# Design review of a minibinder for an iron-containing redox enzyme family protein

Target, an iron-containing redox enzyme family protein from Actinomycetota: MMAVDADRVEKELTEVMNSQWFETGPFMIEFAEGKVPKEKLVRFAPSYCFQVDNFKRCVAAVYAKAEPRDVRELMLENIEEEHGEGDPSRDHAQLVARFGRALGADLPTPYDLEPIPESRQWVERILKVCLEEEFVVGLAALSYGIEARTRTMAFLGQIYKEKYGISVEDLEFFFMHIEADEEHAGRAIELIRKYLTTEEQLERAKWAVGEVLDATRVVAEGMERVCSA

Starting binder, 83 residues: MSRFEEALELLARIIKNGEDDTELAVLLVKSYGKEFGFDKEETEEIVDALEENKDDEEKRERALTELVRLIIKKRGSKLLSAV

Predicted complex (target, then binder):
């Protein structure tokens, strides 16, 4: 019987995370040039709130499935951070709503909003993975599919700041993730290396990361549809 | 961590800190330009723009934003999440 090597696990999951290269579409290019009007960009804000508000349910699913205490401790910390660490006004969905209002959205609450279908499917597809797969597979999906990739939110923040004149304060959600994601991503990677030990688990984890990436690509298409109409 | 991920993290930290470090941004572009999808000529042009605009805060911000725009143009579908 052979367990998979932890360095191999990390290498192959990273390869999946980075394997889906395709050309940037015209919408993202126009956005980066500041050419997409704010009144169109704002149309995605409720869907963005919806995704952020519901993401912590995916973390809770991994929490519920994780028998190891160290995995549950990390998931609890992630959930607490997403909820604002004891301050409900700092729930991450509230930070997204603040950004949405700076774009011009009428968003008195980030909660109970109707998202575009792609955003609802994003939550449903990721939650399904986290509920149905072994906890280490769900952990890999969240880590390599989402948390390891959020460091680039600062790039979106820079475009909104410089091209759209949105304040750093209203862009807090975009700039906060560098520090938080770095620590949690590193701890998650260590736990994946510790608990992902079989070929079957690795095969499922690679599929699960791909599932998250595809769900995210589909959201990008939906955002383009509503913000270009 | 791949070289591409290293490049993304370094640039994100330059952006987040709010302090312009033109020297670090130039080093980043010289060291990781290929990972961002730049050829040699594009790399040289970007470095020149960063250095030419280093003496004024507003100009530094525009030059940094232009770098981000060019990376998005080359790699944006993989670089940026819709979320």
């Amino acid at each position: 019987m052979m367990a998979v090597d932890a360095d191999r696990v990390e290498k192959e999951l990273t390869e999946v995370m980075n394997s889906q290269w395709f050309e940037t579409g015209p919408f993202m290019i126009e956005f980066a040039e500041g050419k997409v009007p704010k009144e169109k960009l704002v149309r995605f804000a409720p869907s963005y709130c919806f995704q952020v508000d519901n993401f912590k349910r995916c973390v809770a699913a991994v929490y519920a499935k994780a028998e190891p205490r160290d995995v549950r401790e990390l998931m609890l910390e992630n959930i607490e951070e997403e909820h604002g660490e004891g301050d409900p006004s700092r729930d991450h969905a509230q930070l997204v709503a603040r950004f949405g209002r700076a774009l011009g959205a009428d968003l008195p609450t980030p909660y109970d909003l109707e998202p575009i279908p792609e955003s609802r499917q994003w939550v449903e597809r990721i939650l399904k993975v986290c509920l149905e797969e072994e906890f280490v597979v769900g952990l890999a999906a969240l880590s390599y599919g989402i948390e390891a990739r959020t460091r680039t939110m600062a790039f979106l923040g820079q475009i909104y700041k410089e091209k759209y004149g949105i304040s750093v304060e209203d862009l807090e959600f975009f700039f906060m993730h560098i520090e938080a994601d770095e620590e949690h991503a590193g701890r998650a990677i260590e736990l994946i290396r510790k608990y992902l030990t079989t070929e079957e688990q690795l095969e499922r984890a690679k599929w699960a990361v791909g599932e998250v990436l595809d769900a995210t690509r589909v959201v990008a298409e939906g955002m383009e549809r509503v913000c270009s109409a | 961590m791949s070289r591409f991920e290293e490049a993304l993290e370094l640039l994100a930290r330059i952006i987040k800190n709010g302090e312009d470090d033109t020297e670090l941004a130039v080093l980043l572009v010289k060291s990781y330009g290929k990972e961002f999808g730049f050829d040699k000529e594009e790399t040289e042009e970007i470095v020149d723009a960063l250095e030419e605009n280093k003496d004024d805060e507003e100009k530094r911000e525009r030059a940094l934003t232009e770098l981000v725009r060019l990376i998005i143009k080359k790699r944006g579908s993989k670089l940026l999440s819709a979320v």

The site is largely helical. Binder helix 1 lies across the target's Phe155 and Ile178 and forms salt bridges to its Glu179 and Glu182. Binder helix 4 covers target Ala32, Gln158 and Ile159, then leads into a tail that reaches target Met28, Thr152 and Leu156. Binding has not been measured, and all structures and outcomes here are computed predictions. Each step makes replacements in the incumbent, the best binder so far.

Step 1. E5L with I72F sharply decreases predicted affinity, and the starting design stays. Binder Glu5 rests on target Met17, and binder Ile72 fits against target Ala32 and Ile159. The variant cannot be placed reliably. A phenyl ring may be too large there, but either replacement could be responsible.

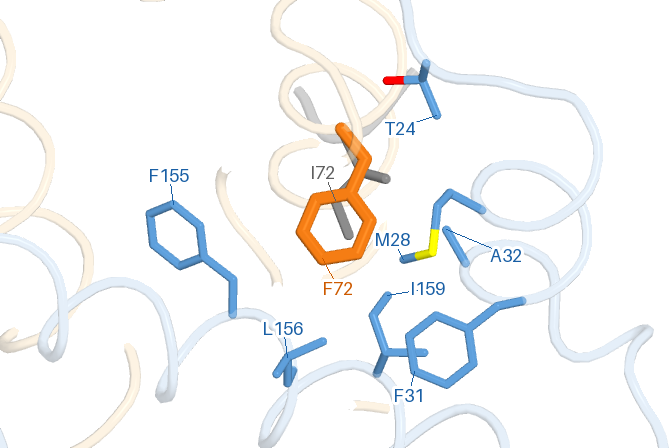
I72F near target Thr24, Ala32 and Ile159, with the old side chain gray, the new one orange and target residues blue. Only one of the repeated predictions is pictured each time, with dashes for its possible hydrogen bonds; some don't hold up in repeat predictions, and the text doesn't count them.

Step 2. K73F with L79M is predicted to diminish binding and is dropped. The new phenylalanine meets target Ile29 as the lysine does. The methionine, however, loses the leucine's contacts with target Thr152 and Phe155, and binder Leu80 leaves target Met28, suggesting a loosened tail.

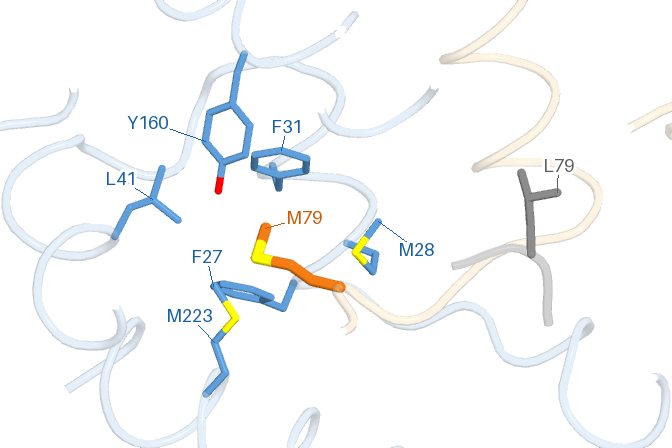
L79M near target Phe27, Met28 and Phe31, with the old binder laid onto the new pose.

Step 3. With E5K, the design is predicted to bind far worse, so the incumbent stands. The glutamate lies against target Met17, while the lysine variant finds no dependable pose. Target Arg149 and Arg151 are nearby and may favor a negative charge here.

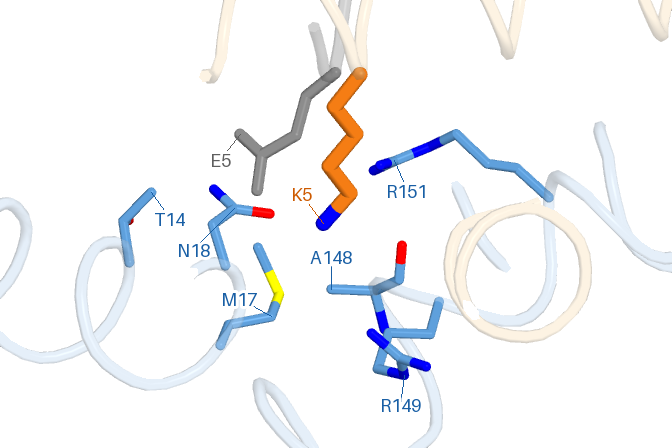
E5K laid onto the earlier pose, near target Met17, Arg149 and Arg151.

Step 4. T65P greatly decreases predicted affinity and is discarded. The threonine hydrogen-bonds to target Gln158 and touches target Glu162 and Lys163. Proline lacks both the hydroxyl and the backbone NH that supports a helix, which may explain why no convincing complex emerges.

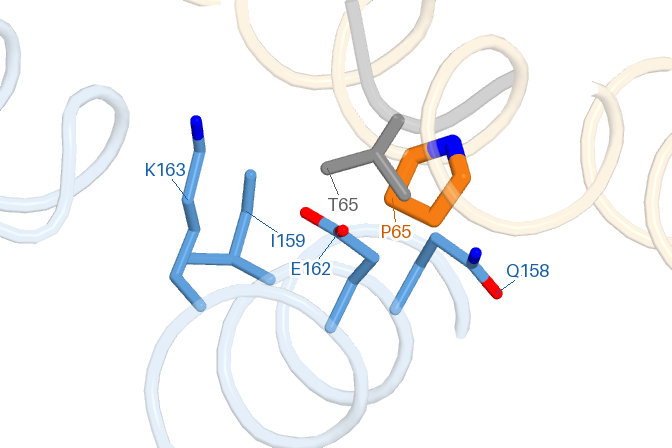
T65P laid onto the earlier pose, near target Gln158, Glu162 and Lys163.

Step 5. L79I with V83M is predicted to boost binding, and both enter the incumbent. The isoleucine keeps the backbone hydrogen bond and packing at target Thr152. Where the valine only grazes the target, the longer methionine reaches its Met223. That hydrophobic contact may help, though the two effects cannot be separated.

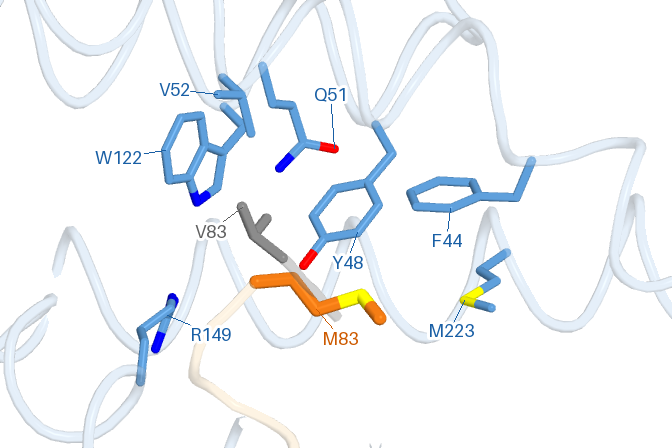
V83M among target Tyr48, Val52, Trp122 and Met223.

Step 6. K78Y increases predicted affinity and is carried forward. The lysine leans on target Gln20, whereas the tyrosine lies against target Trp21, Arg149 and Thr152, with a backbone hydrogen bond to that arginine. A broad aromatic ring probably covers this surface better than a thin, flexible chain.

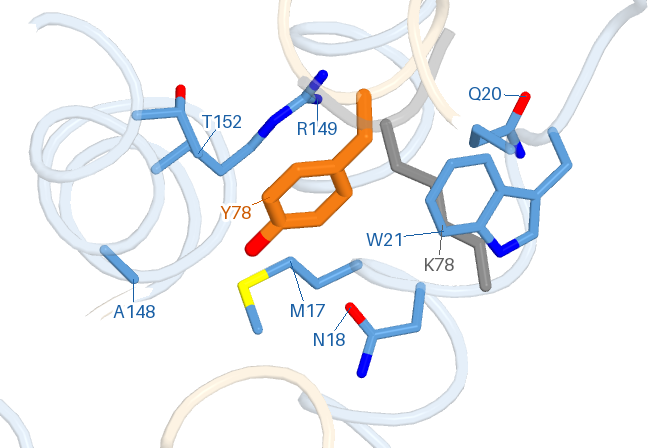
K78Y beside target Gln20, Trp21, Arg149 and Thr152.

Step 7. F4I with I72Y is predicted to diminish binding severely, and neither is kept. Binder position 4 loses its aromatic contact with target Trp21. The tyrosine still meets target Met28, Ala32 and Ile159, but backbone hydrogen bonds to target Thr24 and Arg149 disappear, perhaps because helix 4 shifts.

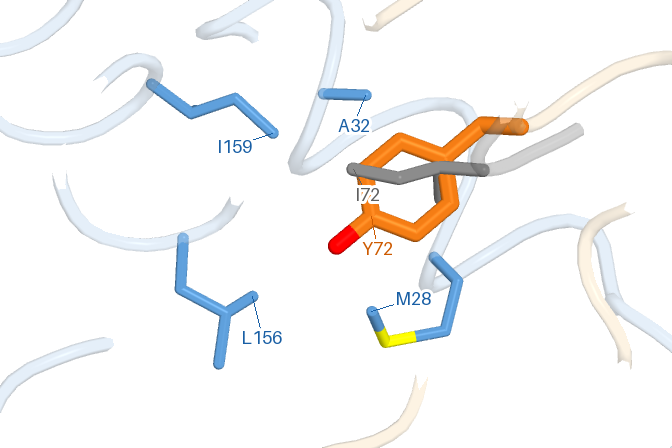
I72Y against target Met28, Ala32, Leu156 and Ile159.

Step 8. The variant carrying S2N and R69Y is predicted to bind worse and is set aside. Binder position 2 hardly engages the target in either form. The tyrosine preserves packing against target Ala32 and Glu33 but trades the salt bridge to that glutamate for a hydrogen bond, a plausible cost.

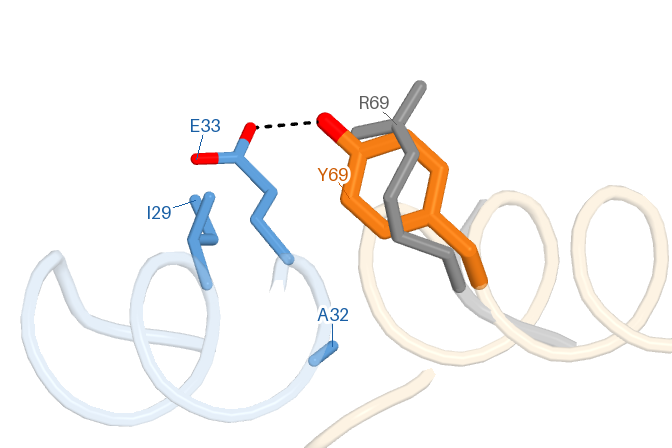
R69Y beside target Ile29, Ala32 and Glu33.

Step 9. With K16A and R75N, predicted affinity decreases steeply, leaving the incumbent in place. Alanine cannot reproduce the lysine's salt bridge to target Glu179, while the arginine only brushes target Trp21 and Thr24. The lysine seems the greater loss, but the variant has no reliable pose to examine.

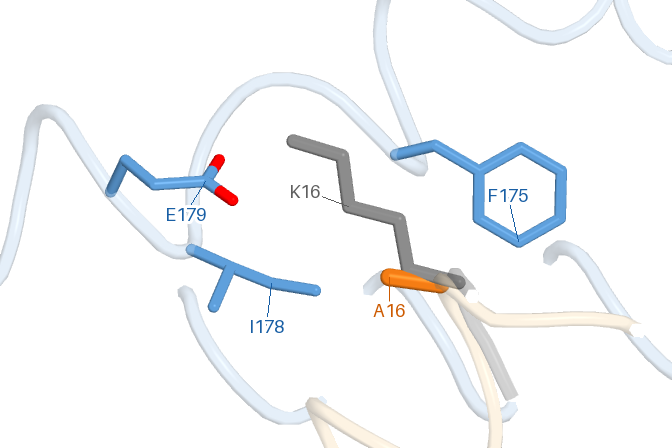
K16A laid onto the earlier pose, near target Phe175, Ile178 and Glu179.

Step 10. E5A with A82S greatly decreases predicted affinity, and both are dropped. Binder position 5 gives up its charge and its contact with target Met17, echoing step 3. The serine stays against target Met153, but the backbone hydrogen bond to target Tyr48 is lost, so both replacements may contribute.

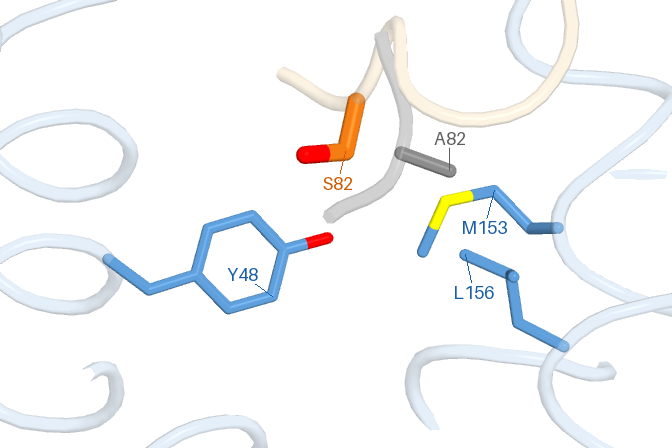
A82S near target Tyr48, Met153 and Leu156.

Step 11. With L8F and E9G, the design is predicted to bind better and becomes the incumbent. Phenylalanine retains the leucine's contacts with target Thr152 and Phe155, and glycine removes a negative charge close to target Glu182. Binder Ala12 also gains contact with target Arg151. Aromatic packing, reduced repulsion or both could account for the gain.

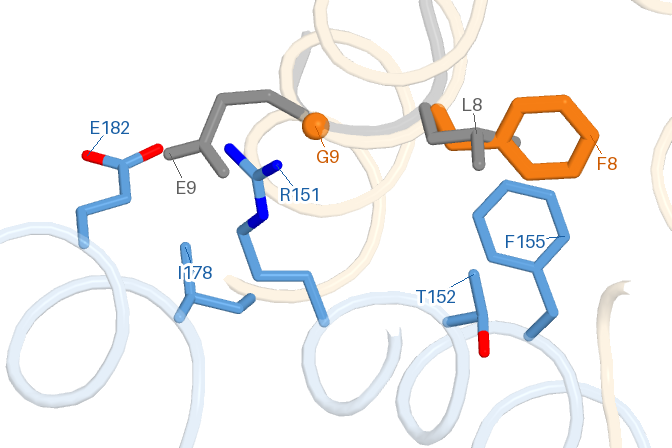
L8F and E9G near target Arg151, Thr152, Phe155 and Glu182.

Step 12. A12D is predicted to diminish binding sharply and is rejected. The alanine nestles against target Arg151 and Ile178; the aspartate leaves both and merely skims target Gln158. Binder Lys16 also loses its salt bridge. This snug spot apparently cannot accommodate a larger, charged group.

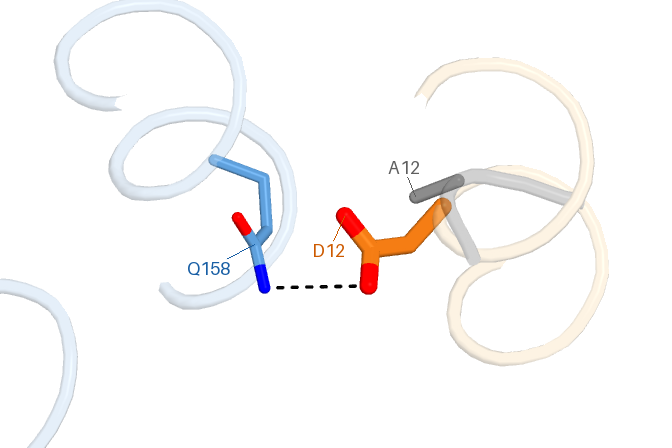
A12D near target Gln158, with the old binder laid onto the new pose.

Step 13. G9W with R75F brings a large decrease in predicted affinity, and the incumbent stays. The tryptophan adds contacts with target Ile178, Asp181 and Glu182, and the phenylalanine keeps the arginine's contact with target Trp21. The contacts do not readily explain the result, although covering charged groups with a bulky ring may be costly.

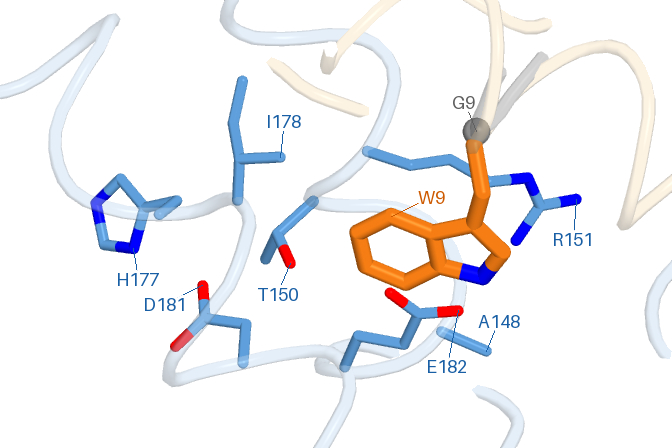
G9W among target Arg151, Ile178, Asp181 and Glu182.

Step 14. The variant with I15L and R75A is predicted to bind much worse and is discarded. The leucine lacks the isoleucine's contact with target Ala154, and the alanine falls short of target Trp21. Binder Glu5 and Ala12 also leave their partners, suggesting that helix 1 moves, though the cause could be either replacement.

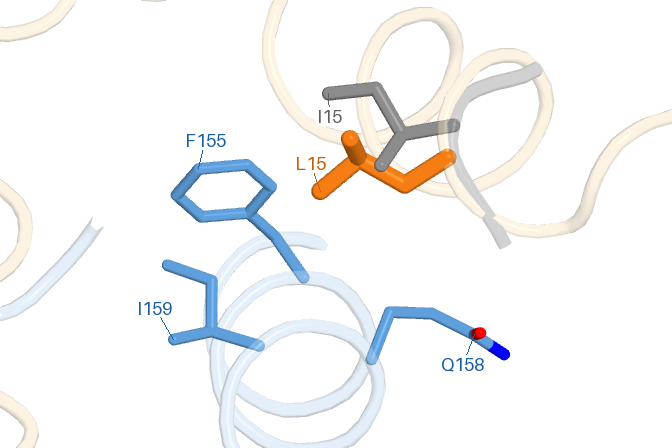
I15L near target Phe155, Gln158 and Ile159, with the old binder laid onto the new pose.

Step 15. A82R leaves predicted affinity essentially unchanged and is not adopted. The alanine sits on target Met153, while the arginine makes only glancing contact with target Tyr48 and Thr216. The alanine's packing therefore appears dispensable.

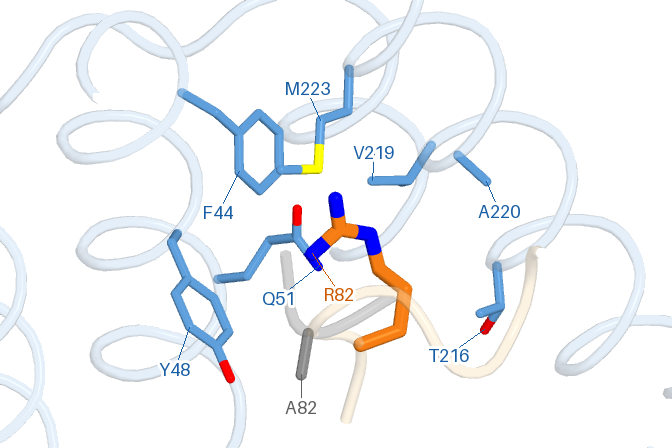
A82R near target Tyr48, Thr216 and Met223.

The best design comes from step 11, carries L8F, E9G, K78Y, L79I and V83M, and is predicted to bind far better than the start, with a confidently modelled interface.

Final binder: MSRFEEAFGLLARIIKNGEDDTELAVLLVKSYGKEFGFDKEETEEIVDALEENKDDEEKRERALTELVRLIIKKRGSYILSAM

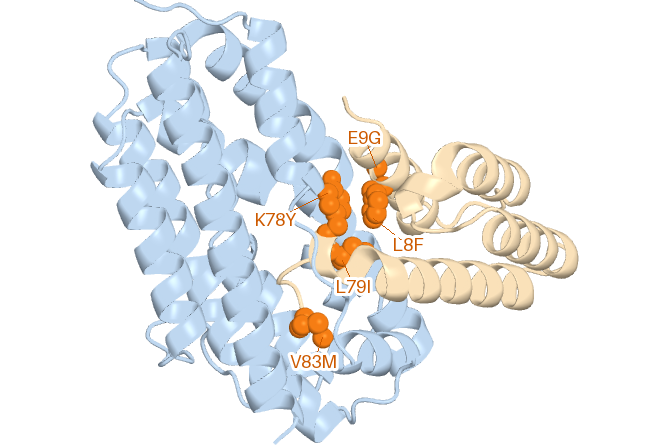
The final complex, with the target pale blue, the binder pale orange and the replaced side chains as orange spheres.

The predictions favor a hydrophobic core around target Phe155 and Ile159, supplied by binder Phe8, Leu11, Ile15, Val68 and Ile72. Single replacements support an aromatic residue at binder position 78, a small nonpolar one at 12, glutamate at 5 and threonine over proline at 65. Support for binder Phe8 with Gly9, and Ile79 with Met83, applies only to the pairs, and that methionine ends up against target Met28.

Around the core, the modelled interface pairs opposite charges: binder Arg13 and Lys16 face the target's Glu179 and Glu182 patch, binder Arg69 meets target Glu33, and binder Glu61 meets target Lys161. The predictions argue against lysine at binder position 5, aspartate at 12 and proline at 65. They also disfavor aromatics at 72, tryptophan at 9 and the loss of binder Phe4, Ile15, Lys16, Arg69 or Arg75, though less firmly, since each comes with a second replacement.